# Editing a nanobody against PilZ

The target is the pilus assembly protein PilZ from Sphingomonadaceae: MSIASALGFRSRPDARQGGSRTRVLLQASLLANGRPMRVHLLDLSGSGALGHGDDPPQPGEIVWLVCKGSEILARTAWVRGNRFGLAFDTALPSAKLGPLLSEGRRALEAGGQTPAFA

The starting nanobody, numbered sequentially like the target, is: QVQLVESGGGLVQPGGSLRLSCAASGFTSIIANYAWFRQAPGKEREGVSWLSLLEGKTTYVDSVKDRFTISRHNANNTVYLQMNMLKPEDTAIYYCAARASVRPPRSSSEYDYWGQGTQVTVSS

Computed backbone of the complex, before any changes:
């Protein structure tokens, strides 16, 4: 059974193009076929995300992405090392995306991304 | 969609044990919460045990705590309810339920998929 059949129908054509991805730093959780994992999102758009984790999902896997109270159904589009791409089943409405982008940008800036080597 | 089939019910004496199974099939990738409910004759259906797959957390109604254990085997998409130290008060039809949401509900009205039930009878 395809994801479109399980969720009703294929996502409508995406008239809202996925615009530019925004760099973020967001802690999130995935549930991939009964296997929970903690991940970070490194960029985010209305149609997808770039994730990083020590135990990434498998290519093609349907996952629940949970971030800051939002639960998002996604397909794992690709996996390379500890990075993976997620394609959201339904594009995020602006009301959900905006707060996530704002929080992710603040976390990125507050976290410094600068290693504490000195 | 998702189908749930319970098995493992039966007649057992007080103090005995049973293990219920709930085999999930279909598009189970969207399931993030499982629960067991039960309904005794003449009573309302009540929650017994809950399993959140995302949090890996199990919870129980007080009357079965330390006697019942919910678990899941990922390889065969089967959820179990191990029932020990059974009492006549545990006599009921037991139902497996599942939800396609990561938020762990307790109310039966929040579950999307249900099995047909399996009878457990504990004779005094």
């Amino acid at each position: 059974m395809s994801i479109a059949s399980a969720l009703g129908f294929r996502s409508r054509p995406d008239a809202r193009q996925g615009g530019s991805r925004t760099r973020v730093l967001l802690q999130a959780s995935l549930l991939a076929n009964g296997r929970p994992m903690r991940v970070h999102l490194l960029d985010l758009s209305g149609s997808g995300a770039l994730g990083h984790g020590d135990d990434p999902p498998q290519p093609g896997e349907i996952v629940w992405l949970v971030c800051k109270g939002s639960e998002i159904l996604a397909r794992t589009a690709w996996v390379r090392g500890n990075r993976f791409g997620l394609a959201f089943d339904t594009a995020l409405p602006s009301a959900k995306l905006g707060p996530l982008l704002s929080e992710g940008r603040r976390a990125l800036e507050a976290g410094g991304q600068t290693p504490a080597f000195a | 969609q998702v189908q749930l089939v319970e098995s493992g019910g039966g007649l057992v004496q007080p103090g005995g044990s049973l293990r219920l199974s709930c085999a999930a099939s279909g598009f189970t990738s969207i399931i993030a919460n499982y629960a067991w409910f039960r309904q005794a004759p003449g009573k309302e259906r009540e929650g017994v045990s809950w399993l959140s797959l995302l949090e890996g957390k199990t919870t129980y109604v007080d009357s079965v705590k330390d006697r019942f254990t919910i678990s899941r085997h990922n390889a065969n998409n089967t959820v179990y309810l191990q029932m020990n130290m059974l009492k006549p008060e545990d006599t009921a039809i037991y139902y497996c339920a599942a939800r396609a949401s990561v938020r762990p509900p307790r109310s039966s009205s929040e579950y999307d998929y249900w099995g047909q039930g399996t009878q457990v009878t504990v004779s005094s």

All structures and outcomes here are computed predictions, so experiments could show something different.

## Step 1: V102->I

The binder's V102, in CDR3, rests against target W64, V66 and E71, with a backbone hydrogen bond to E71. After V102->I, does the binder attach better?

Prediction: No, it attaches far less well. No reliable bound arrangement emerges, perhaps because this spot cannot accommodate a longer branched side chain. The starting design remains the incumbent, the best so far.

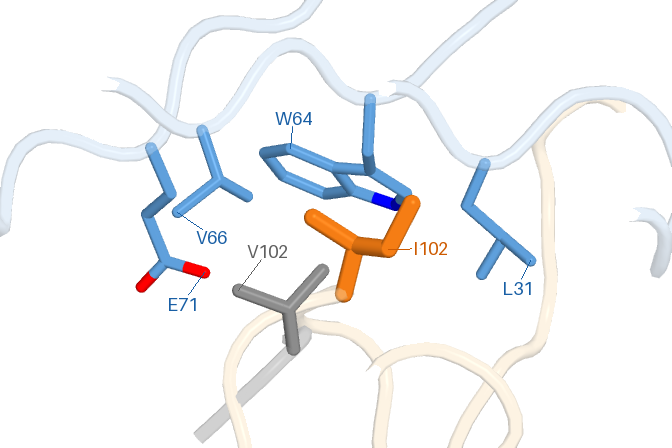
V102->I laid onto the earlier pose near target L31, W64, V66 and E71, with the old side chain gray, the new one orange and target residues blue. Only one of the repeated predictions is pictured each time, with dashes for its possible hydrogen bonds; some don't hold up in repeat predictions, and the text doesn't count them.

## Step 2: F27->I + S29->Y + L53->Y

Binder F27 touches target I3 and I62, binder S29 grazes N33, I62 and W64, and binder L53 meets L31. Is this triple variant better, worse or the same as the incumbent?

Prediction: Much worse. The binder cannot be placed with confidence, and no single edit can be blamed.

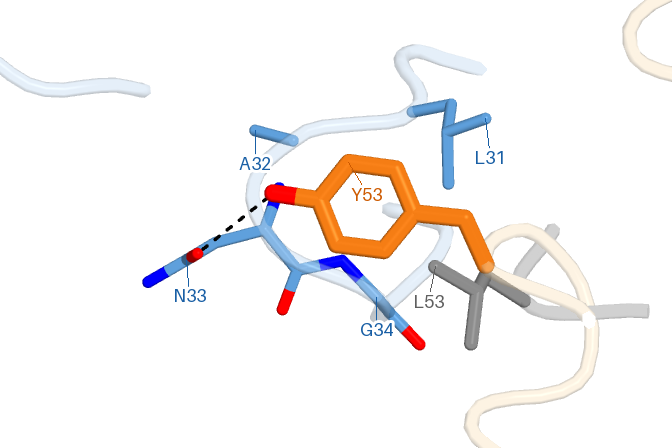
L53->Y beside target L31, A32, N33 and G34.

## Step 3: E55->L

The binder's E55, in CDR2, has no lasting contact with the target. Which tag fits E55->L: better, worse or tie?

Prediction: Worse, by far. No dependable pose appears, which the contacts do not explain. Possibly this loop needs a polar residue facing water.

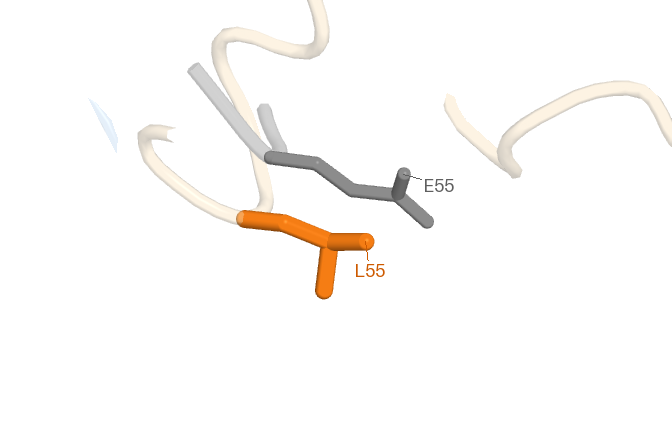
E55->L, with no target residue close enough to draw.

## Step 4: I30->D

In CDR1, binder I30 leans on target L73 and makes a backbone hydrogen bond to W64. Does I30->D improve attachment?

Prediction: No, it weakens it greatly. The binder's position becomes uncertain. A charge probably sits poorly among these hydrophobic neighbors.

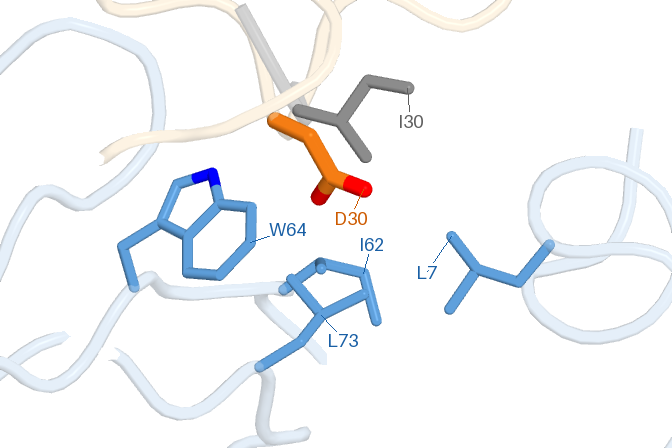
I30->D laid onto the earlier pose, near target L7, I62, W64 and L73.

## Step 5: A32->M

Binder A32, also in CDR1, only brushes target L31 and W64. Is A32->M better, worse or the same for binding?

Prediction: Much worse. No convincing complex forms, suggesting that there is little room for methionine.

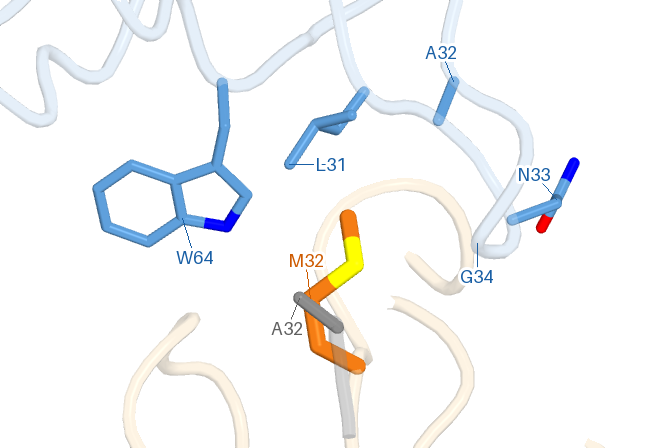
A32->M near target L31, A32, N33, G34 and W64.

## Step 6: V102->P

Binder V102 contacts target W64, V66 and E71, and has a backbone hydrogen bond to E71. How should V102->P be tagged: better, worse or tie?

Prediction: Better. Proline keeps these neighbors but, lacking a backbone NH, gives up the bond. Binder A100 and R103 gain backbone hydrogen bonds to target W64 and E71, respectively. The rigid ring may hold CDR3 in a shape that suits these target strands. This variant becomes the incumbent.

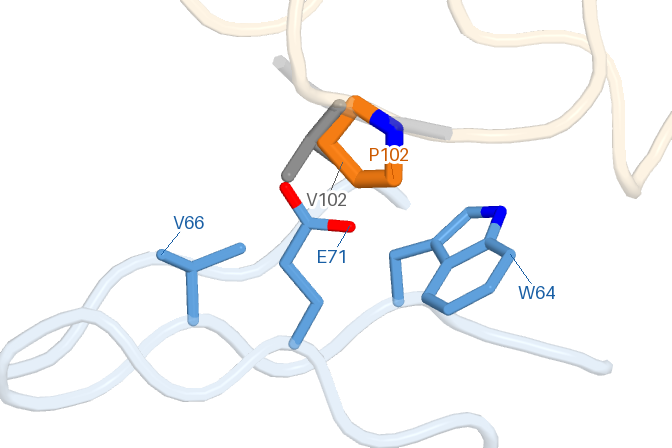
V102->P beside target W64, V66 and E71.

## Step 7: L54->V

In the incumbent's CDR2, L54 lies against target L31 and V66. After L54->V, does the binder attach better?

Prediction: No, far less well. Valine touches only L31, and binder R103 loses a salt bridge to target E71. The shorter side chain probably cannot span this hydrophobic patch.

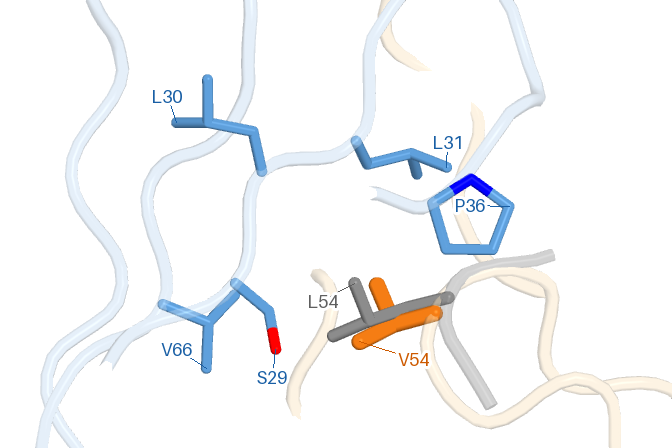
L54->V near target S29, L30, L31, P36 and V66.

## Step 8: L54->M

Methionine now replaces the same binder leucine, which spans target L31 and V66. Is L54->M better, worse or the same as the incumbent?

Prediction: About the same, so leucine stays. Methionine reaches both residues, plus target S29 and L30. The binder's R103 salt bridge disappears here too, so lost reach to V66 is the likelier explanation for valine's result.

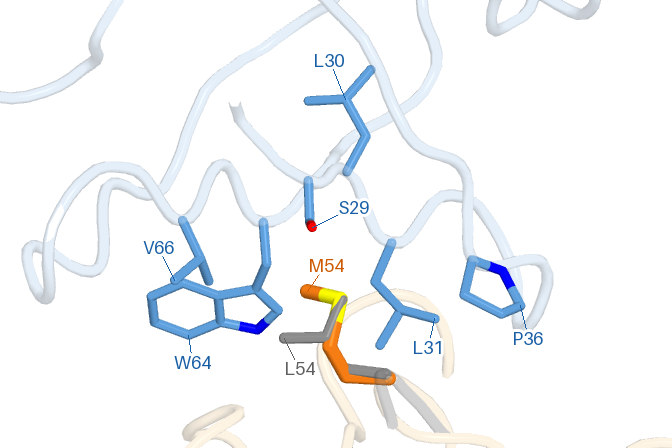
L54->M near target S29, L30, L31, P36, W64 and V66.

## Step 9: I30->G

The incumbent's I30 engages target W64 through a backbone hydrogen bond. Which tag does I30->G earn: better, worse or tie?

Prediction: Worse, by a wide margin. The bond survives, so the contacts offer no explanation. Glycine may leave CDR1 too flexible, where a bulky hydrophobic residue steadies it.

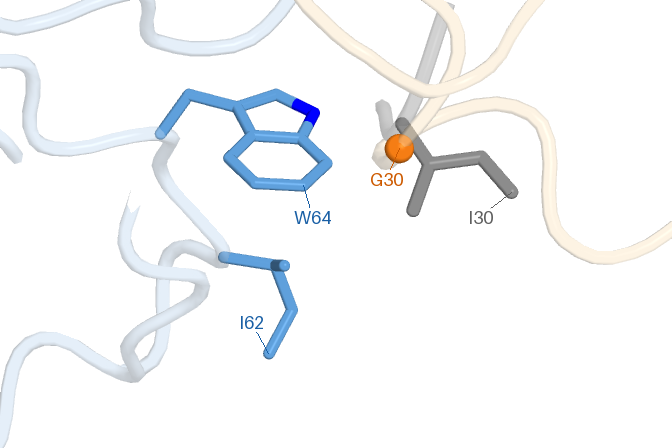
I30->G beside target I62 and W64.

## Step 10: G56->E + S101->R + R103->L

Binder G56 has no stable target contact. Binder S101 hydrogen-bonds to target E71, while binder R103 lies against that glutamate with a salt bridge and a backbone hydrogen bond. Do these edits together improve attachment?

Prediction: Yes, the binder attaches better. Its E56 now meets target P36, R101 rests on W64 and E71, and L103 keeps the packing and backbone bond at E71 without the salt bridge. Broader contact may explain the gain, though this step isolates no single edit. All three join the incumbent.

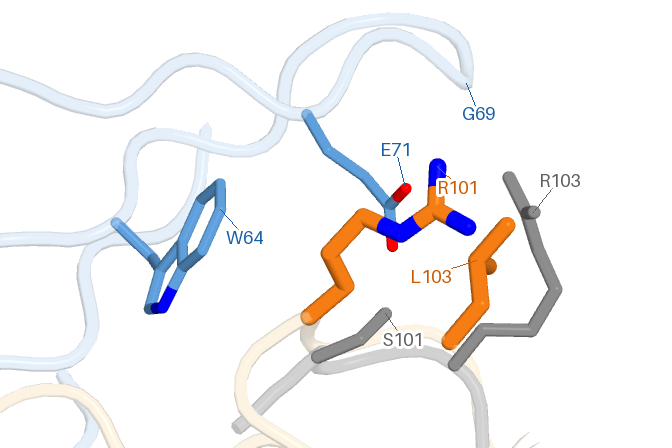
S101->R + R103->L near target W64, G69 and E71.

## Step 11: L53->W

Binder L53, in CDR2, sits against target L31. Is L53->W better, worse or the same for binding?

Prediction: Much worse. Tryptophan touches target L31 and G34, and binder R99 gains a salt bridge to E71, but binder F27 loses touch with target I62. The large ring may shift the binder into a poorer fit.

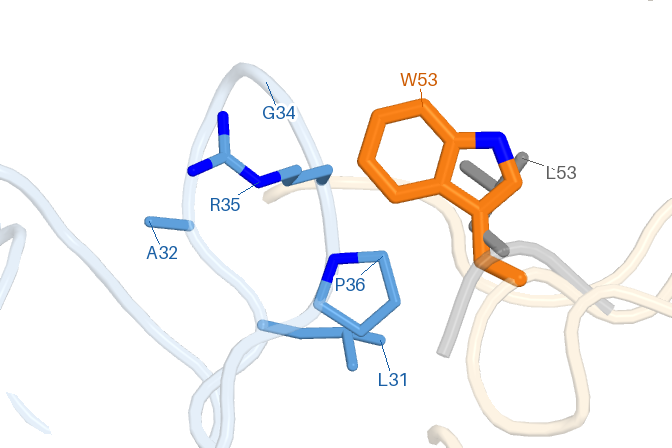
L53->W near target L31, A32, G34, R35 and P36.

## Step 12: S29->F

The binder's S29 skims target N33 and I62 from CDR1. Does S29->F rate as better, worse or a tie?

Prediction: A tie, so serine stays. Phenylalanine settles against both residues while binder F27 leaves I62, which may be an even trade.

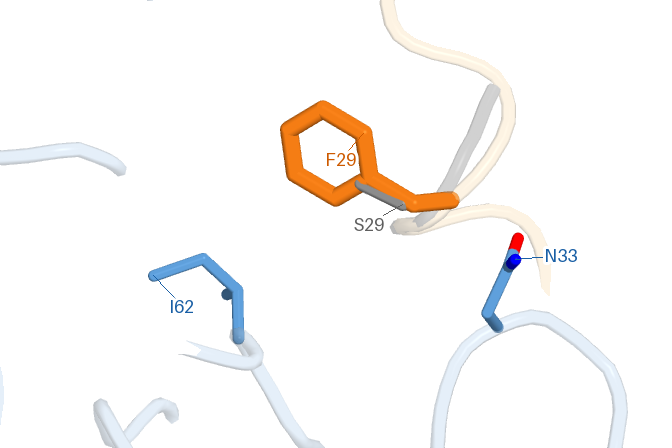
S29->F beside target N33 and I62.

## Step 13: A32->G

Binder A32 makes only glancing contact with target L31 and W64. After A32->G, does the binder attach better?

Prediction: Yes, it does. Glycine just grazes L31, and binder S29 now rests on target N33. Removing the methyl group may let CDR1 sit closer, consistent with methionine's poor showing. The edit joins the incumbent.

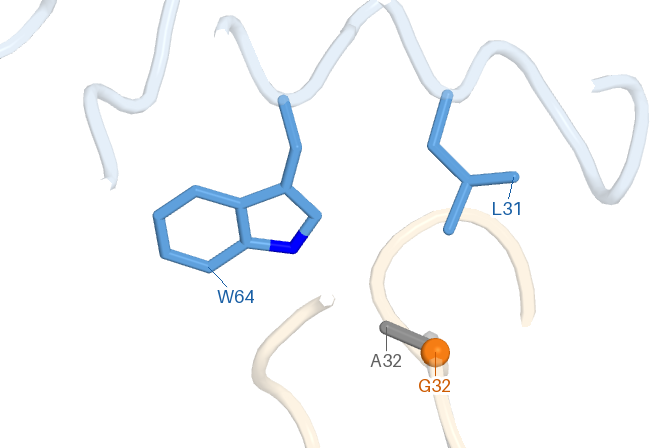
A32->G beside target L31 and W64.

## Step 14: D112->N

Binder D112, in CDR3, makes no persistent target contact. Is D112->N better, worse or the same as the incumbent?

Prediction: About the same. Asparagine finds no steady partner either, so this charge seems to matter little. Aspartate stays.

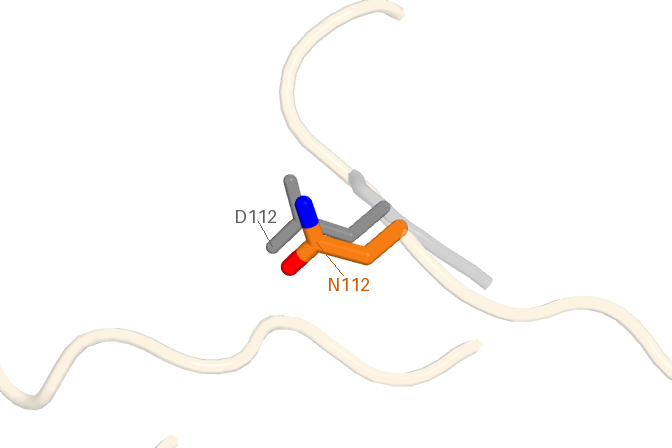
D112->N, with no target residue near enough to show.

## Step 15: R101->S

Binder R101 lies against target W64 and E71, forming a salt bridge with the latter. Which tag fits a return to serine: better, worse or tie?

Prediction: Tie, and arginine stays. Serine hydrogen-bonds to E71, while the binder loses its S29 packing and the backbone bonds from A100 and L103. Those contacts therefore look dispensable here, and the gain in step 10 more likely comes from G56->E, R103->L or both.

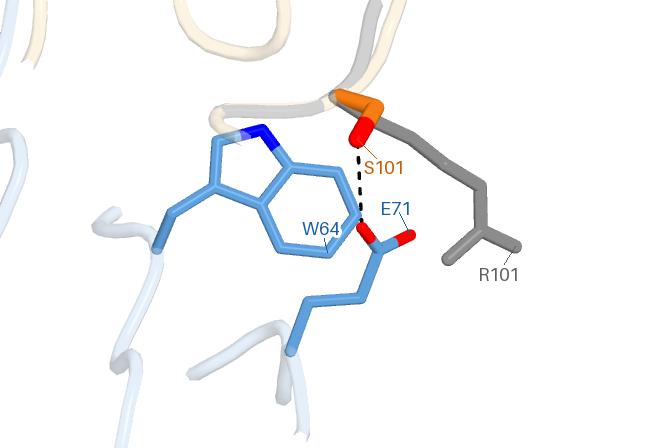
R101->S beside target W64 and E71.

## Step 16: I30->Y + L54->W + P102->H

Binder I30 has a backbone hydrogen bond to target W64, binder L54 touches V66, and binder P102 nestles against W64, V66 and E71. With all three replaced, does the binder attach better?

Prediction: No, far less well. No trustworthy pose remains. The larger rings may crowd the interface, but their separate effects are unknown.

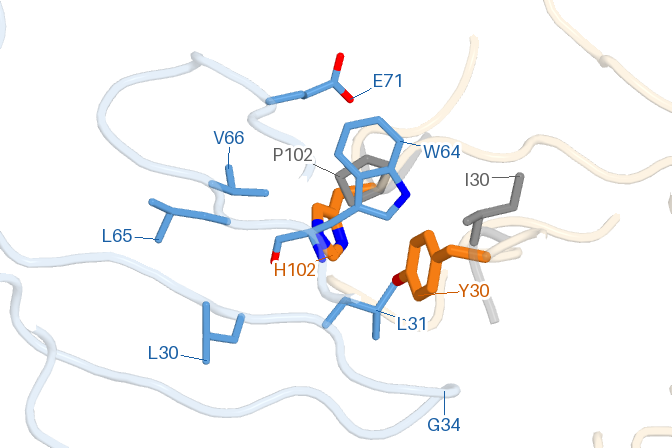
I30->Y + P102->H laid onto the earlier pose, near target residues including L31, W64, V66 and E71.

## What PilZ wants from a binder

The best design carries A32->G + G56->E + S101->R + V102->P + R103->L. It has a confidently modelled interface and is predicted to bind far better than the start.

Its sequence is: QVQLVESGGGLVQPGGSLRLSCAASGFTSIIGNYAWFRQAPGKEREGVSWLSLLEEKTTYVDSVKDRFTISRHNANNTVYLQMNMLKPEDTAIYYCAARARPLPPRSSSEYDYWGQGTQVTVSS

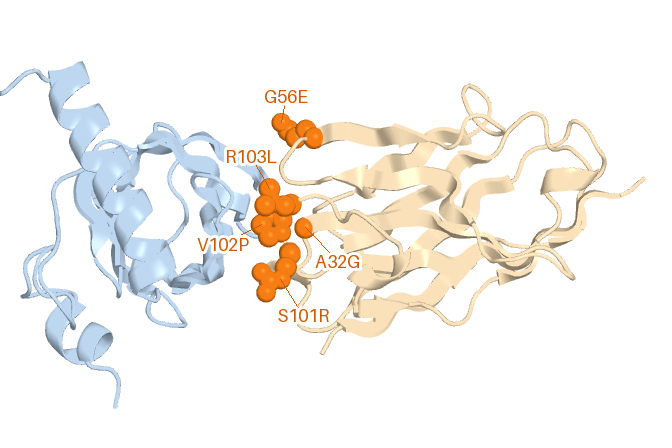
The final complex, with the target pale blue, the binder pale orange and side chains that differ from the start as orange spheres.

The predictions favor a snug fit over the target's hydrophobic strand residues L31, W64 and V66. On the binder, that means proline at 102, leucine at 53, and leucine or methionine at 54 to reach V66. In CDR1, they favor glycine at 32 and isoleucine at 30, which makes a backbone hydrogen bond to W64.

Around this core, target E71 forms salt bridges with binder R99 and R101 and a backbone bond with L103, although serine serves about equally at 101. Binder E56 on target P36 and binder L103 on target V66, G69 and E71 belong to a favored combination, but are never tested separately. Framework N74, never edited, hydrogen-bonds to the backbone of target N33.

The predictions disfavor extra bulk at binder positions 32, 53 and 102, shortening 54 to valine, and aspartate or glycine at 30. They also disfavor leucine at 55, so even a residue without steady target contact can be costly to change.